# Fitting a Nanobody to a DUF2958 Domain

A tryptophan, the largest of the amino acids, sits just after a proline in one loop of our target, a DUF2958 domain-containing protein from Alphaproteobacteria. The surrounding site combines loops, strands and a short helix. Our binder is a 112-residue nanobody with three variable loops, CDR1 to CDR3.

Target sequence: MQLVTAEILERLKLNNATKEGDHAPVVKFFTPWANATWLIVDIDKDDEDMMFGLCDLGLGEPELGYVLLSDLEDIRGPDDQHIERDLHFRGEHPISVYAHEARRARRVVAGD

Starting binder: EVQLVESGGGLVQAGGSLRLSCVASGITVRITILAWYRQPPGNERDWVATILGRMTYYADSVKGRFTVSRDNAKNTLYLQMNSLEPEDTATYYCWDMVNDIWGQGTLVTVSS

Modelled complex:
Amino acid sequence: MQLVTAEILERLKLNNATKEGDHAPVVKFFTPWANATWLIVDIDKDDEDMMFGLCDLGLGEPELGYVLLSDLEDIRGPDDQHIERDLHFRGEHPISVYAHEARRARRVVAGD
Amino acid sequence: EVQLVESGGGLVQAGGSLRLSCVASGITVRITILAWYRQPPGNERDWVATILGRMTYYADSVKGRFTVSRDNAKNTLYLQMNSLEPEDTATYYCWDMVNDIWGQGTLVTVSS
Repeated sequence: MQLVTAEILERLKLNNATKEGDHAPVVKFFTPWANATWLIVDIDKDDEDMMFGLCDLGLGEPELGYVLLSDLEDIRGPDDQHIERDLHFRGEHPISVYAHEARRARRVVAGD
Repeated sequence: EVQLVESGGGLVQAGGSLRLSCVASGITVRITILAWYRQPPGNERDWVATILGRMTYYADSVKGRFTVSRDNAKNTLYLQMNSLEPEDTATYYCWDMVNDIWGQGTLVTVSS
């Protein structure tokens, strides 16, 4: 599946234009075969590969940071599985709220 | 079959440097998520560093001293360890987080 659609890209760029703001995440990615989760807030306006968000690699250390879109698109799980976009995710809180809750829980809690 | 083989461990004086290698077979290192863990004597395995694509992530205890890198042509993961301290003494393991495969480990001993 396409991780970043044209609509998602535009929302991510708008958040990047006001980088100092505490934006809600636009999109959630996850590994269907494991426990990794990314809540993506923005993408660089000059580098559409450079994403910023809450990164949880399933190691108990969720952290705000950068991840590259093309790198996520390249990752392969067992049986040639791919990282997927959560089609039901809605960013209902600023990213700071998700990050605080994730640090306490030691994993991303995305209102599932 | 996926295999990971660590090498480069040994005895080193405090303040010294060492480079560990993890050679992968049966998997392409570019399309997986690789990590270094270490197990100090008599303790549990502790996370050290992770590489996902071109992004690297580090435990606080090693930030600024350790560098993880990958050579896709050699299908090899590296851990460059600088400014070593006796607390860095451990068996170091590489881990393929996607396939849940561990190497056999390489022992690093840092003497004071």

All structures here are computed, so every effect on binding is a prediction rather than a measurement. Residues are numbered sequentially along each chain, without antibody conventions. Each candidate is built from, and compared with, the best design so far, called the incumbent. Substitutions are always in the binder.

## The CDR2 region

The first candidate changes Leu52 to Val. The starting binder has no reliable pose on the target, so Leu52 has no assignable partners. Our read on this substitution is a probable loss in predicted affinity. The candidate also lacks a reliable pose, leaving no contacts to explain the loss.

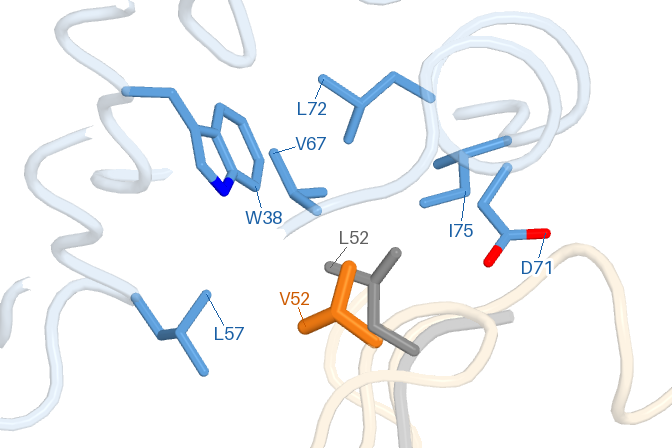
Leu52 to Val near target Trp38 and Leu72, with the old side chain gray, the new one orange and target residues blue. Throughout, dashed lines are the polar contacts of just the one model drawn; only those that persist from model to model count as bonds in the text.

Next comes Thr50 to Pro, another position without known partners. With proline introduced, the modelled affinity holds about steady. Proline restricts the backbone and removes a hydrogen-bond donor, but the pose remains too uncertain to show whether either matters. Thr50 stays.

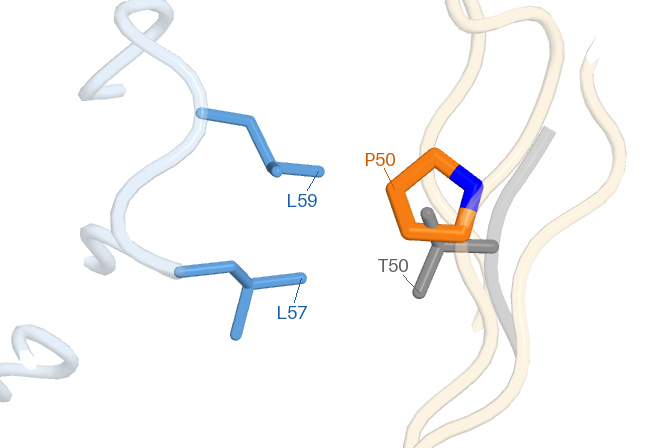
Thr50 to Pro, with target Leu57 and Leu59.

Tyr57 to Asn exchanges an aromatic ring, its partners also unknown, for a small amide. This substitution gives a predicted affinity that is compromised. The ring may offer useful surface, although no dependable pose emerges to support that idea. The starting design remains the incumbent.

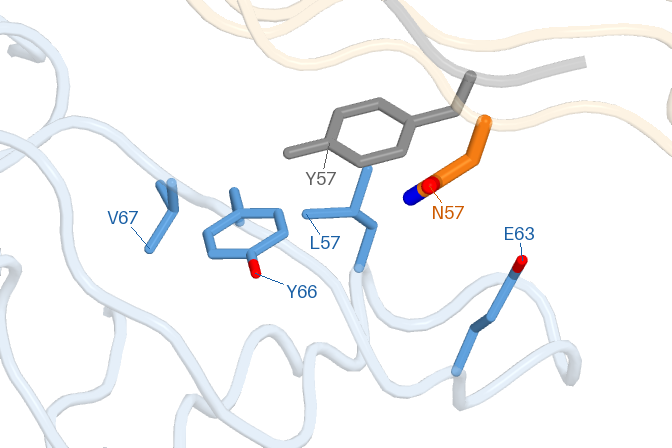
Tyr57 to Asn, with target Leu57, Tyr66 and Val67.

## CDR1 and the target's Asp74 to Arg76

Ile31 to Thr alters a CDR1 residue that likewise has no assigned contacts. The candidate is predicted to bind more tightly and becomes the incumbent. A credible pose now appears: Thr31 rests against target Asp74 and Arg76, and its backbone hydrogen-bonds to the backbone of Arg76. Threonine keeps isoleucine's branched shape but is smaller and polar, which plausibly suits these charged neighbors.

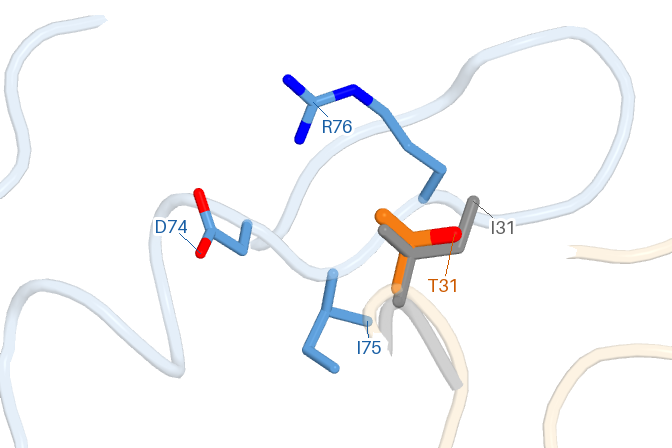
Ile31 to Thr, with target Asp74, Ile75 and Arg76.

Next door, Arg30 to Tyr replaces a residue that forms a salt bridge with target Asp74. Owing to this substitution, the complex is expected to weaken. The model no longer places the binder confidently. Neutral tyrosine cannot supply the charge pairing, which may help hold CDR1 in position, and Arg30 is kept.

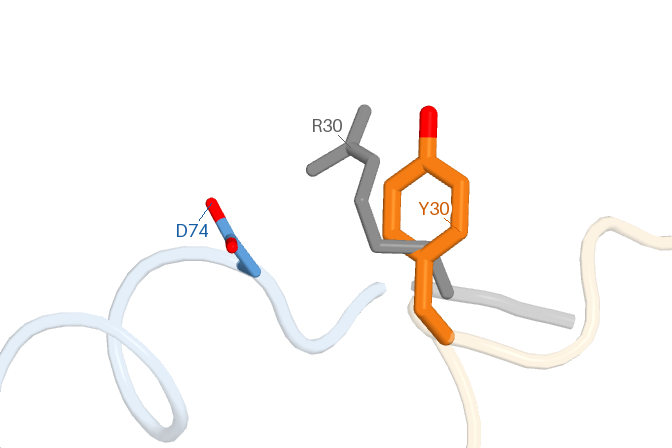
Arg30 to Tyr, with target Asp74.

## CDR2 and CDR3 at the target's strands and loops

Met55 to Ile changes a CDR2 residue lying against target Tyr66 and Leu68. Our read here is a large gain in predicted affinity, and isoleucine is carried forward. Ile55 touches the same partners, while binder Leu52 gains contact with target Asp71. The contacts alone hardly explain so large an effect. Perhaps a side chain less flexible than methionine settles more readily on this hydrophobic patch.

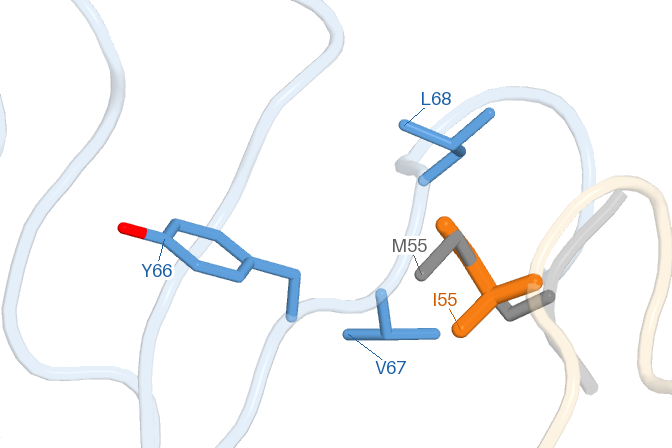
Met55 to Ile, with target Tyr66, Val67 and Leu68.

The next candidate combines Met97 to Tyr, Val98 to Asn and Asp100 to Asn, all in CDR3. Met97 touches target Leu59, Val98 lies against target Trp33 and Gly77, and Asp100 has no lasting partner. With these introduced, the computed affinity rises, and all three enter the incumbent.

Tyr97 spreads over target Ala34, Leu57 and Leu59 and hydrogen-bonds to the Leu57 backbone. Asn98 hydrogen-bonds to the backbone of target Arg76, while Asn100 remains unengaged. Elsewhere, binder Ile33 gains target Ile75, binder Leu52 loses its packing on Asp71, and binder Tyr57 loses target Leu57. Broader packing and new backbone bonds could explain the gain, but no single substitution can claim it.

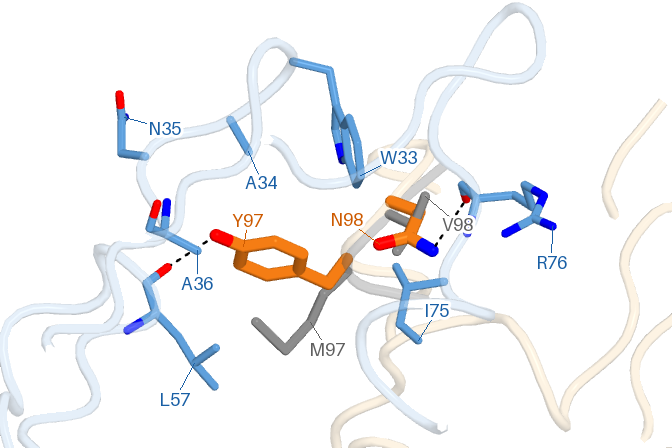
Met97 to Tyr and Val98 to Asn, with target Trp33, Ala34, Leu57 and Arg76.

## CDR2 beside the target's helix

Gly53 to Arg puts a long, positive side chain where the binder only grazes target Asp71. Introduced into the binder, it gives a predicted affinity that is severely compromised. No trustworthy pose remains, and the glycine stays. An opposite charge nearby is not enough: there may be no room for arginine, or the loop may need glycine's backbone freedom.

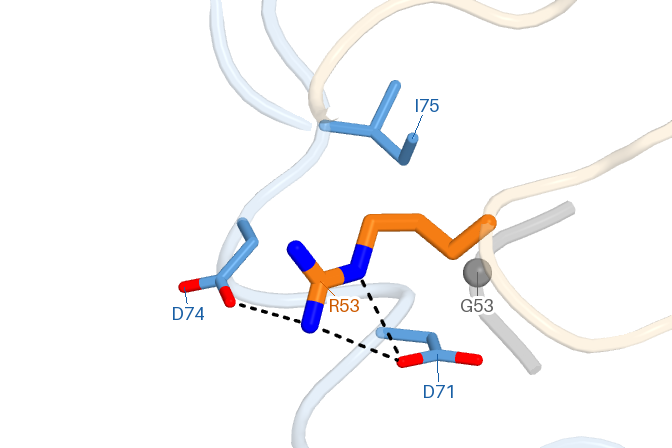
Gly53 to Arg, with target Asp71, Asp74 and Ile75.

Leu52 to Glu revisits a residue that, in the incumbent, nestles against target Trp38 and Leu72. This candidate is predicted to bind far more loosely and is dropped. Its placement becomes uncertain. Burying a carboxylate among hydrophobic side chains is costly, and the nearby target Asp71 may add repulsion.

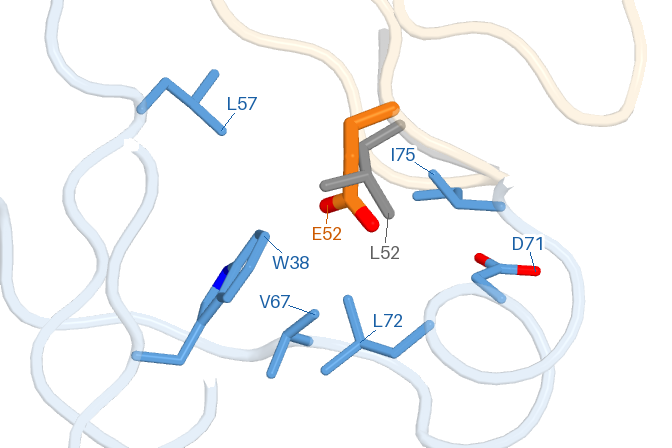
Leu52 to Glu, with target Trp38, Asp71 and Leu72.

## Side chains across the three loops

One candidate brings together Arg30 to Ser, Ile55 to Lys and Tyr97 to Leu. On the target, Arg30 pairs with Asp74, Ile55 covers Tyr66 and Leu68, and Tyr97 engages Ala34, Leu57 and Leu59. Owing to these substitutions, the modelled complex weakens, and the incumbent stands.

Ser30 finds no steady partner, and Lys55 merely brushes target Tyr66 and Asp71. Leu97 lacks the hydrogen bond and only skims target Trp33, Ala34, Leu57 and Leu59. New contacts do form, from binder Trp47, Tyr57 and Asn98 to target Leu59, Leu57 and Trp33 respectively, but apparently fail to compensate. We cannot divide the loss among the substitutions.

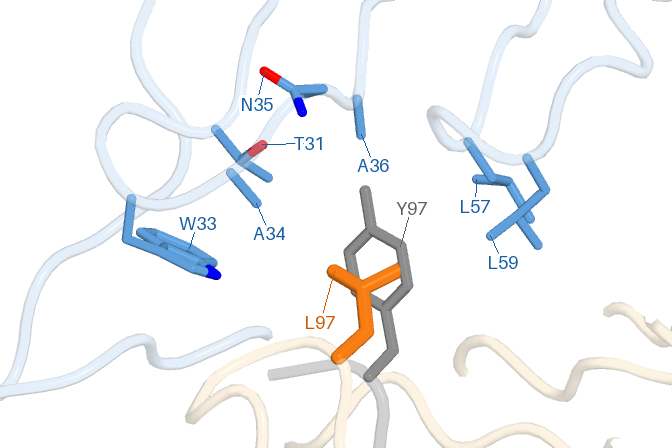
Tyr97 to Leu, with target Trp33, Ala34, Leu57 and Leu59.

Ile55 to Leu tests an isomer on the patch formed by target Tyr66 and Leu68. Our read is probably no real difference in predicted affinity, so Ile55 stays. Leu55 keeps both partners and also reaches target Val67. The patch seems to accept either branched hydrophobic shape, and an extra contact need not bring a benefit.

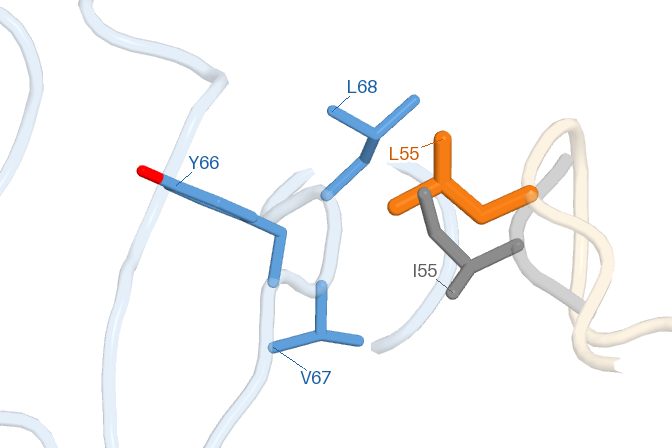
Ile55 to Leu, with target Tyr66, Val67 and Leu68.

Now consider Thr32 to Val, Leu52 to Ile and Arg54 to Lys together. Thr32 lightly touches target Ile75, and Leu52 sits against Trp38 and Leu72. Arg54 forms salt bridges with target Asp49 and Asp71, leans on Leu68, hydrogen-bonds to Ser70, and also bonds to Asp71 through its backbone. With these substitutions introduced, the computed affinity falls sharply, and none is kept.

Val32 just grazes target Ile75 and Arg76, while Ile52 trades its partners for target Leu57. Lys54 retains Leu68 and Asp71 but loses Asp49 and Ser70. Lysine's single amino group probably cannot span partners as arginine's broad guanidinium does, although the altered packing at 52 could matter as much.

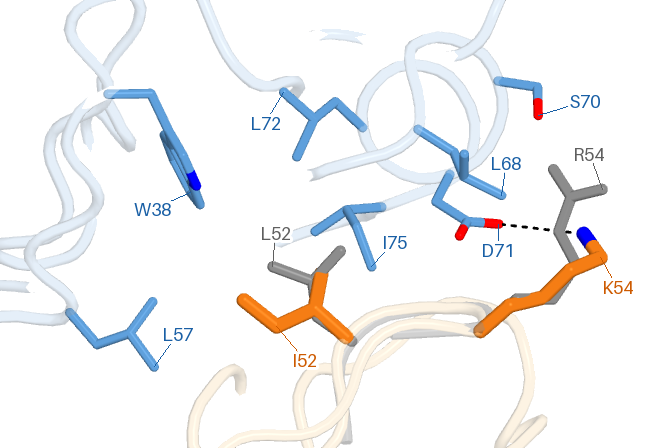
Arg54 to Lys and Leu52 to Ile, with target Trp38, Ser70, Asp71 and Leu72.

Tyr57 to Ile removes a binder ring that makes only faint contact with target Cys55, Tyr66 and Val67. The resulting predicted affinity is badly compromised, and the tyrosine stays. Ile57 has no persistent partner, but losing such light contacts explains little. Since asparagine also fared worse here, the ring may help support CDR2 itself.

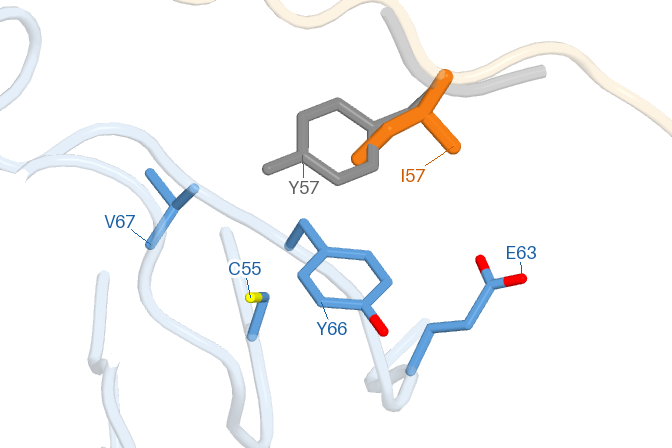
Tyr57 to Ile, with target Cys55, Tyr66 and Val67.

## CDR3, CDR2 and the target's Asp71 to Pro78

Asn98 to Trp replaces the residue that hydrogen-bonds to the backbone of target Arg76. The candidate is expected to bind much more loosely and is set aside. Trp98 contacts target Thr31, Trp33, Ala34 and Ile75, and binder Tyr97 gains a bond to the backbone of target Gly58. However, the Arg76 bond disappears, as does binder Ile33's packing on Ile75. The bulky ring may disturb the neighboring fit.

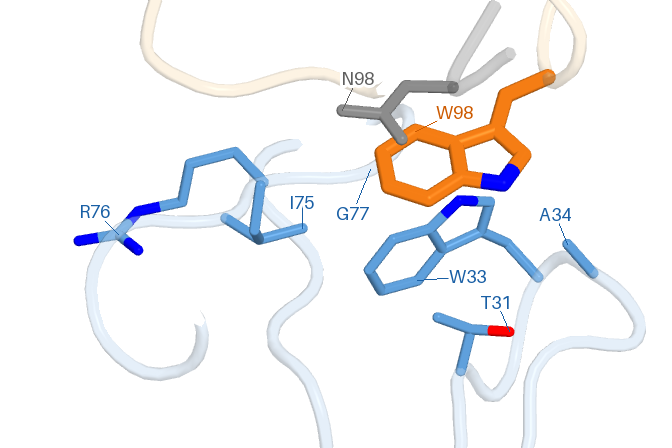
Asn98 to Trp, with target Thr31, Trp33, Ile75 and Arg76.

Gly53 to Ala adds just a methyl group where the binder skims target Asp71. Owing to this substitution, the modelled complex weakens greatly, and Gly53 is retained. As with arginine, no convincing pose survives. That small and large side chains both fare so poorly suggests very tight space or a backbone shape that favors glycine.

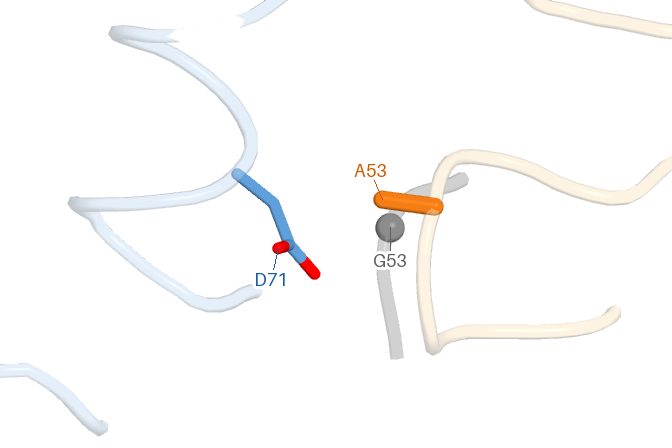
Gly53 to Ala, with target Asp71.

Asn98 to Gln lengthens, by one methylene, the amide residue bonded to the backbone of target Arg76. Our read is a large loss in predicted affinity, so Asn98 stays. Gln98 preserves that bond and adds contact with target Trp33, so the contacts do not account for the result. Possibly the longer side chain must strain to fit.

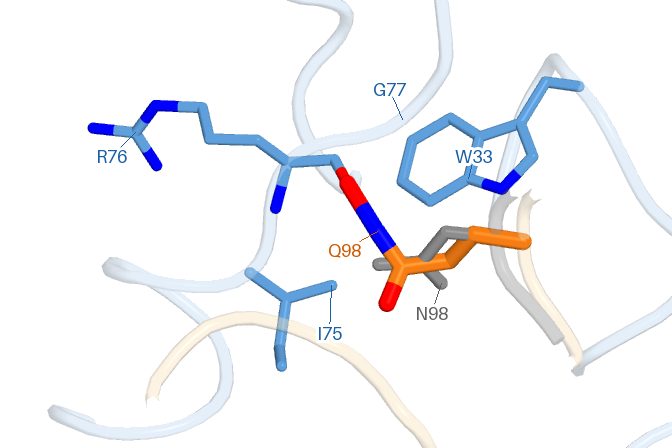
Asn98 to Gln, with target Trp33 and Arg76.

Another candidate joins Ile33 to Asp, Leu52 to Ser and Asn98 to Tyr. On the target, Ile33 meets Ile75, Leu52 meets Trp38 and Leu72, and Asn98 bonds to Arg76. With these introduced, the computed affinity drops steeply, and the incumbent is unchanged. The binder can no longer be placed reliably. Making hydrophobic contacts polar and enlarging position 98 could each contribute, but their effects are inseparable here.

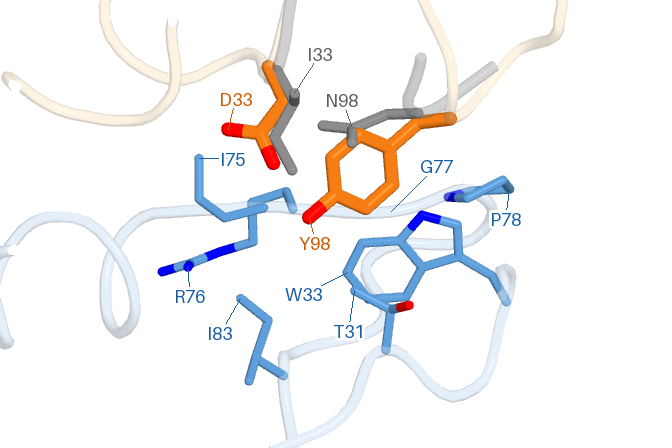
Asn98 to Tyr and Ile33 to Asp, laid onto the earlier design's pose, with target Trp33, Ile75 and Arg76.

## The assembled interface

The best design overall carries Ile31 to Thr, Met55 to Ile, Met97 to Tyr, Val98 to Asn and Asp100 to Asn. It is predicted to bind far better than the start, with moderate confidence in the modelled interface.

Final binder: EVQLVESGGGLVQAGGSLRLSCVASGITVRTTILAWYRQPPGNERDWVATILGRITYYADSVKGRFTVSRDNAKNTLYLQMNSLEPEDTATYYCWDYNNNIWGQGTLVTVSS

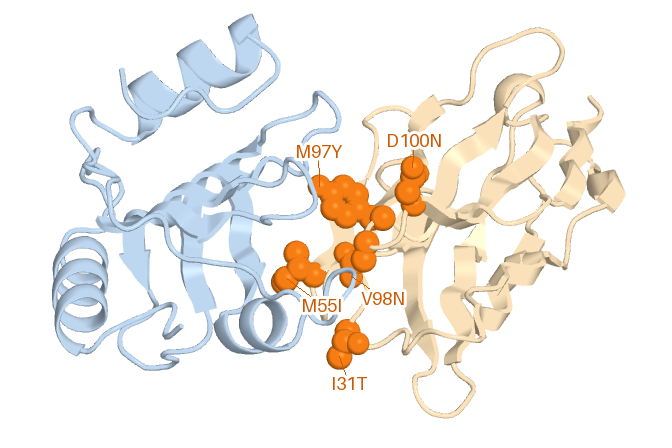
The final complex, target pale blue and binder pale orange, with side chains that differ from the start as orange spheres.

The predictions favor hydrophobic packing surrounded by well-placed polar bonds. In CDR2, that means leucine at 52 against target Trp38 and Leu72, isoleucine or leucine at 55 against Tyr66 and Leu68, and arginine at 54 reaching Asp49 and Asp71. Glycine at 53 and tyrosine at 57 are preferred despite their light contacts.

In CDR1, the models favor Arg30 opposite target Asp74, Thr31 along the Arg76 backbone, and Ile33 against Ile75. In CDR3, they favor Tyr97 over target Ala34, Leu57 and Leu59, with compact Asn98 bonded to Arg76. Binder Thr50 and Trp95 complete the packing on target Leu57 and Leu59 respectively. Support for Ile33, Arg54 and Tyr97 comes only from their contacts and from combined substitutions.

The predictions argue against adding a side chain at 53, shrinking or charging 52, removing the ring at 57 or the charge at 30, and going larger than asparagine at 98, even when doing so adds contacts.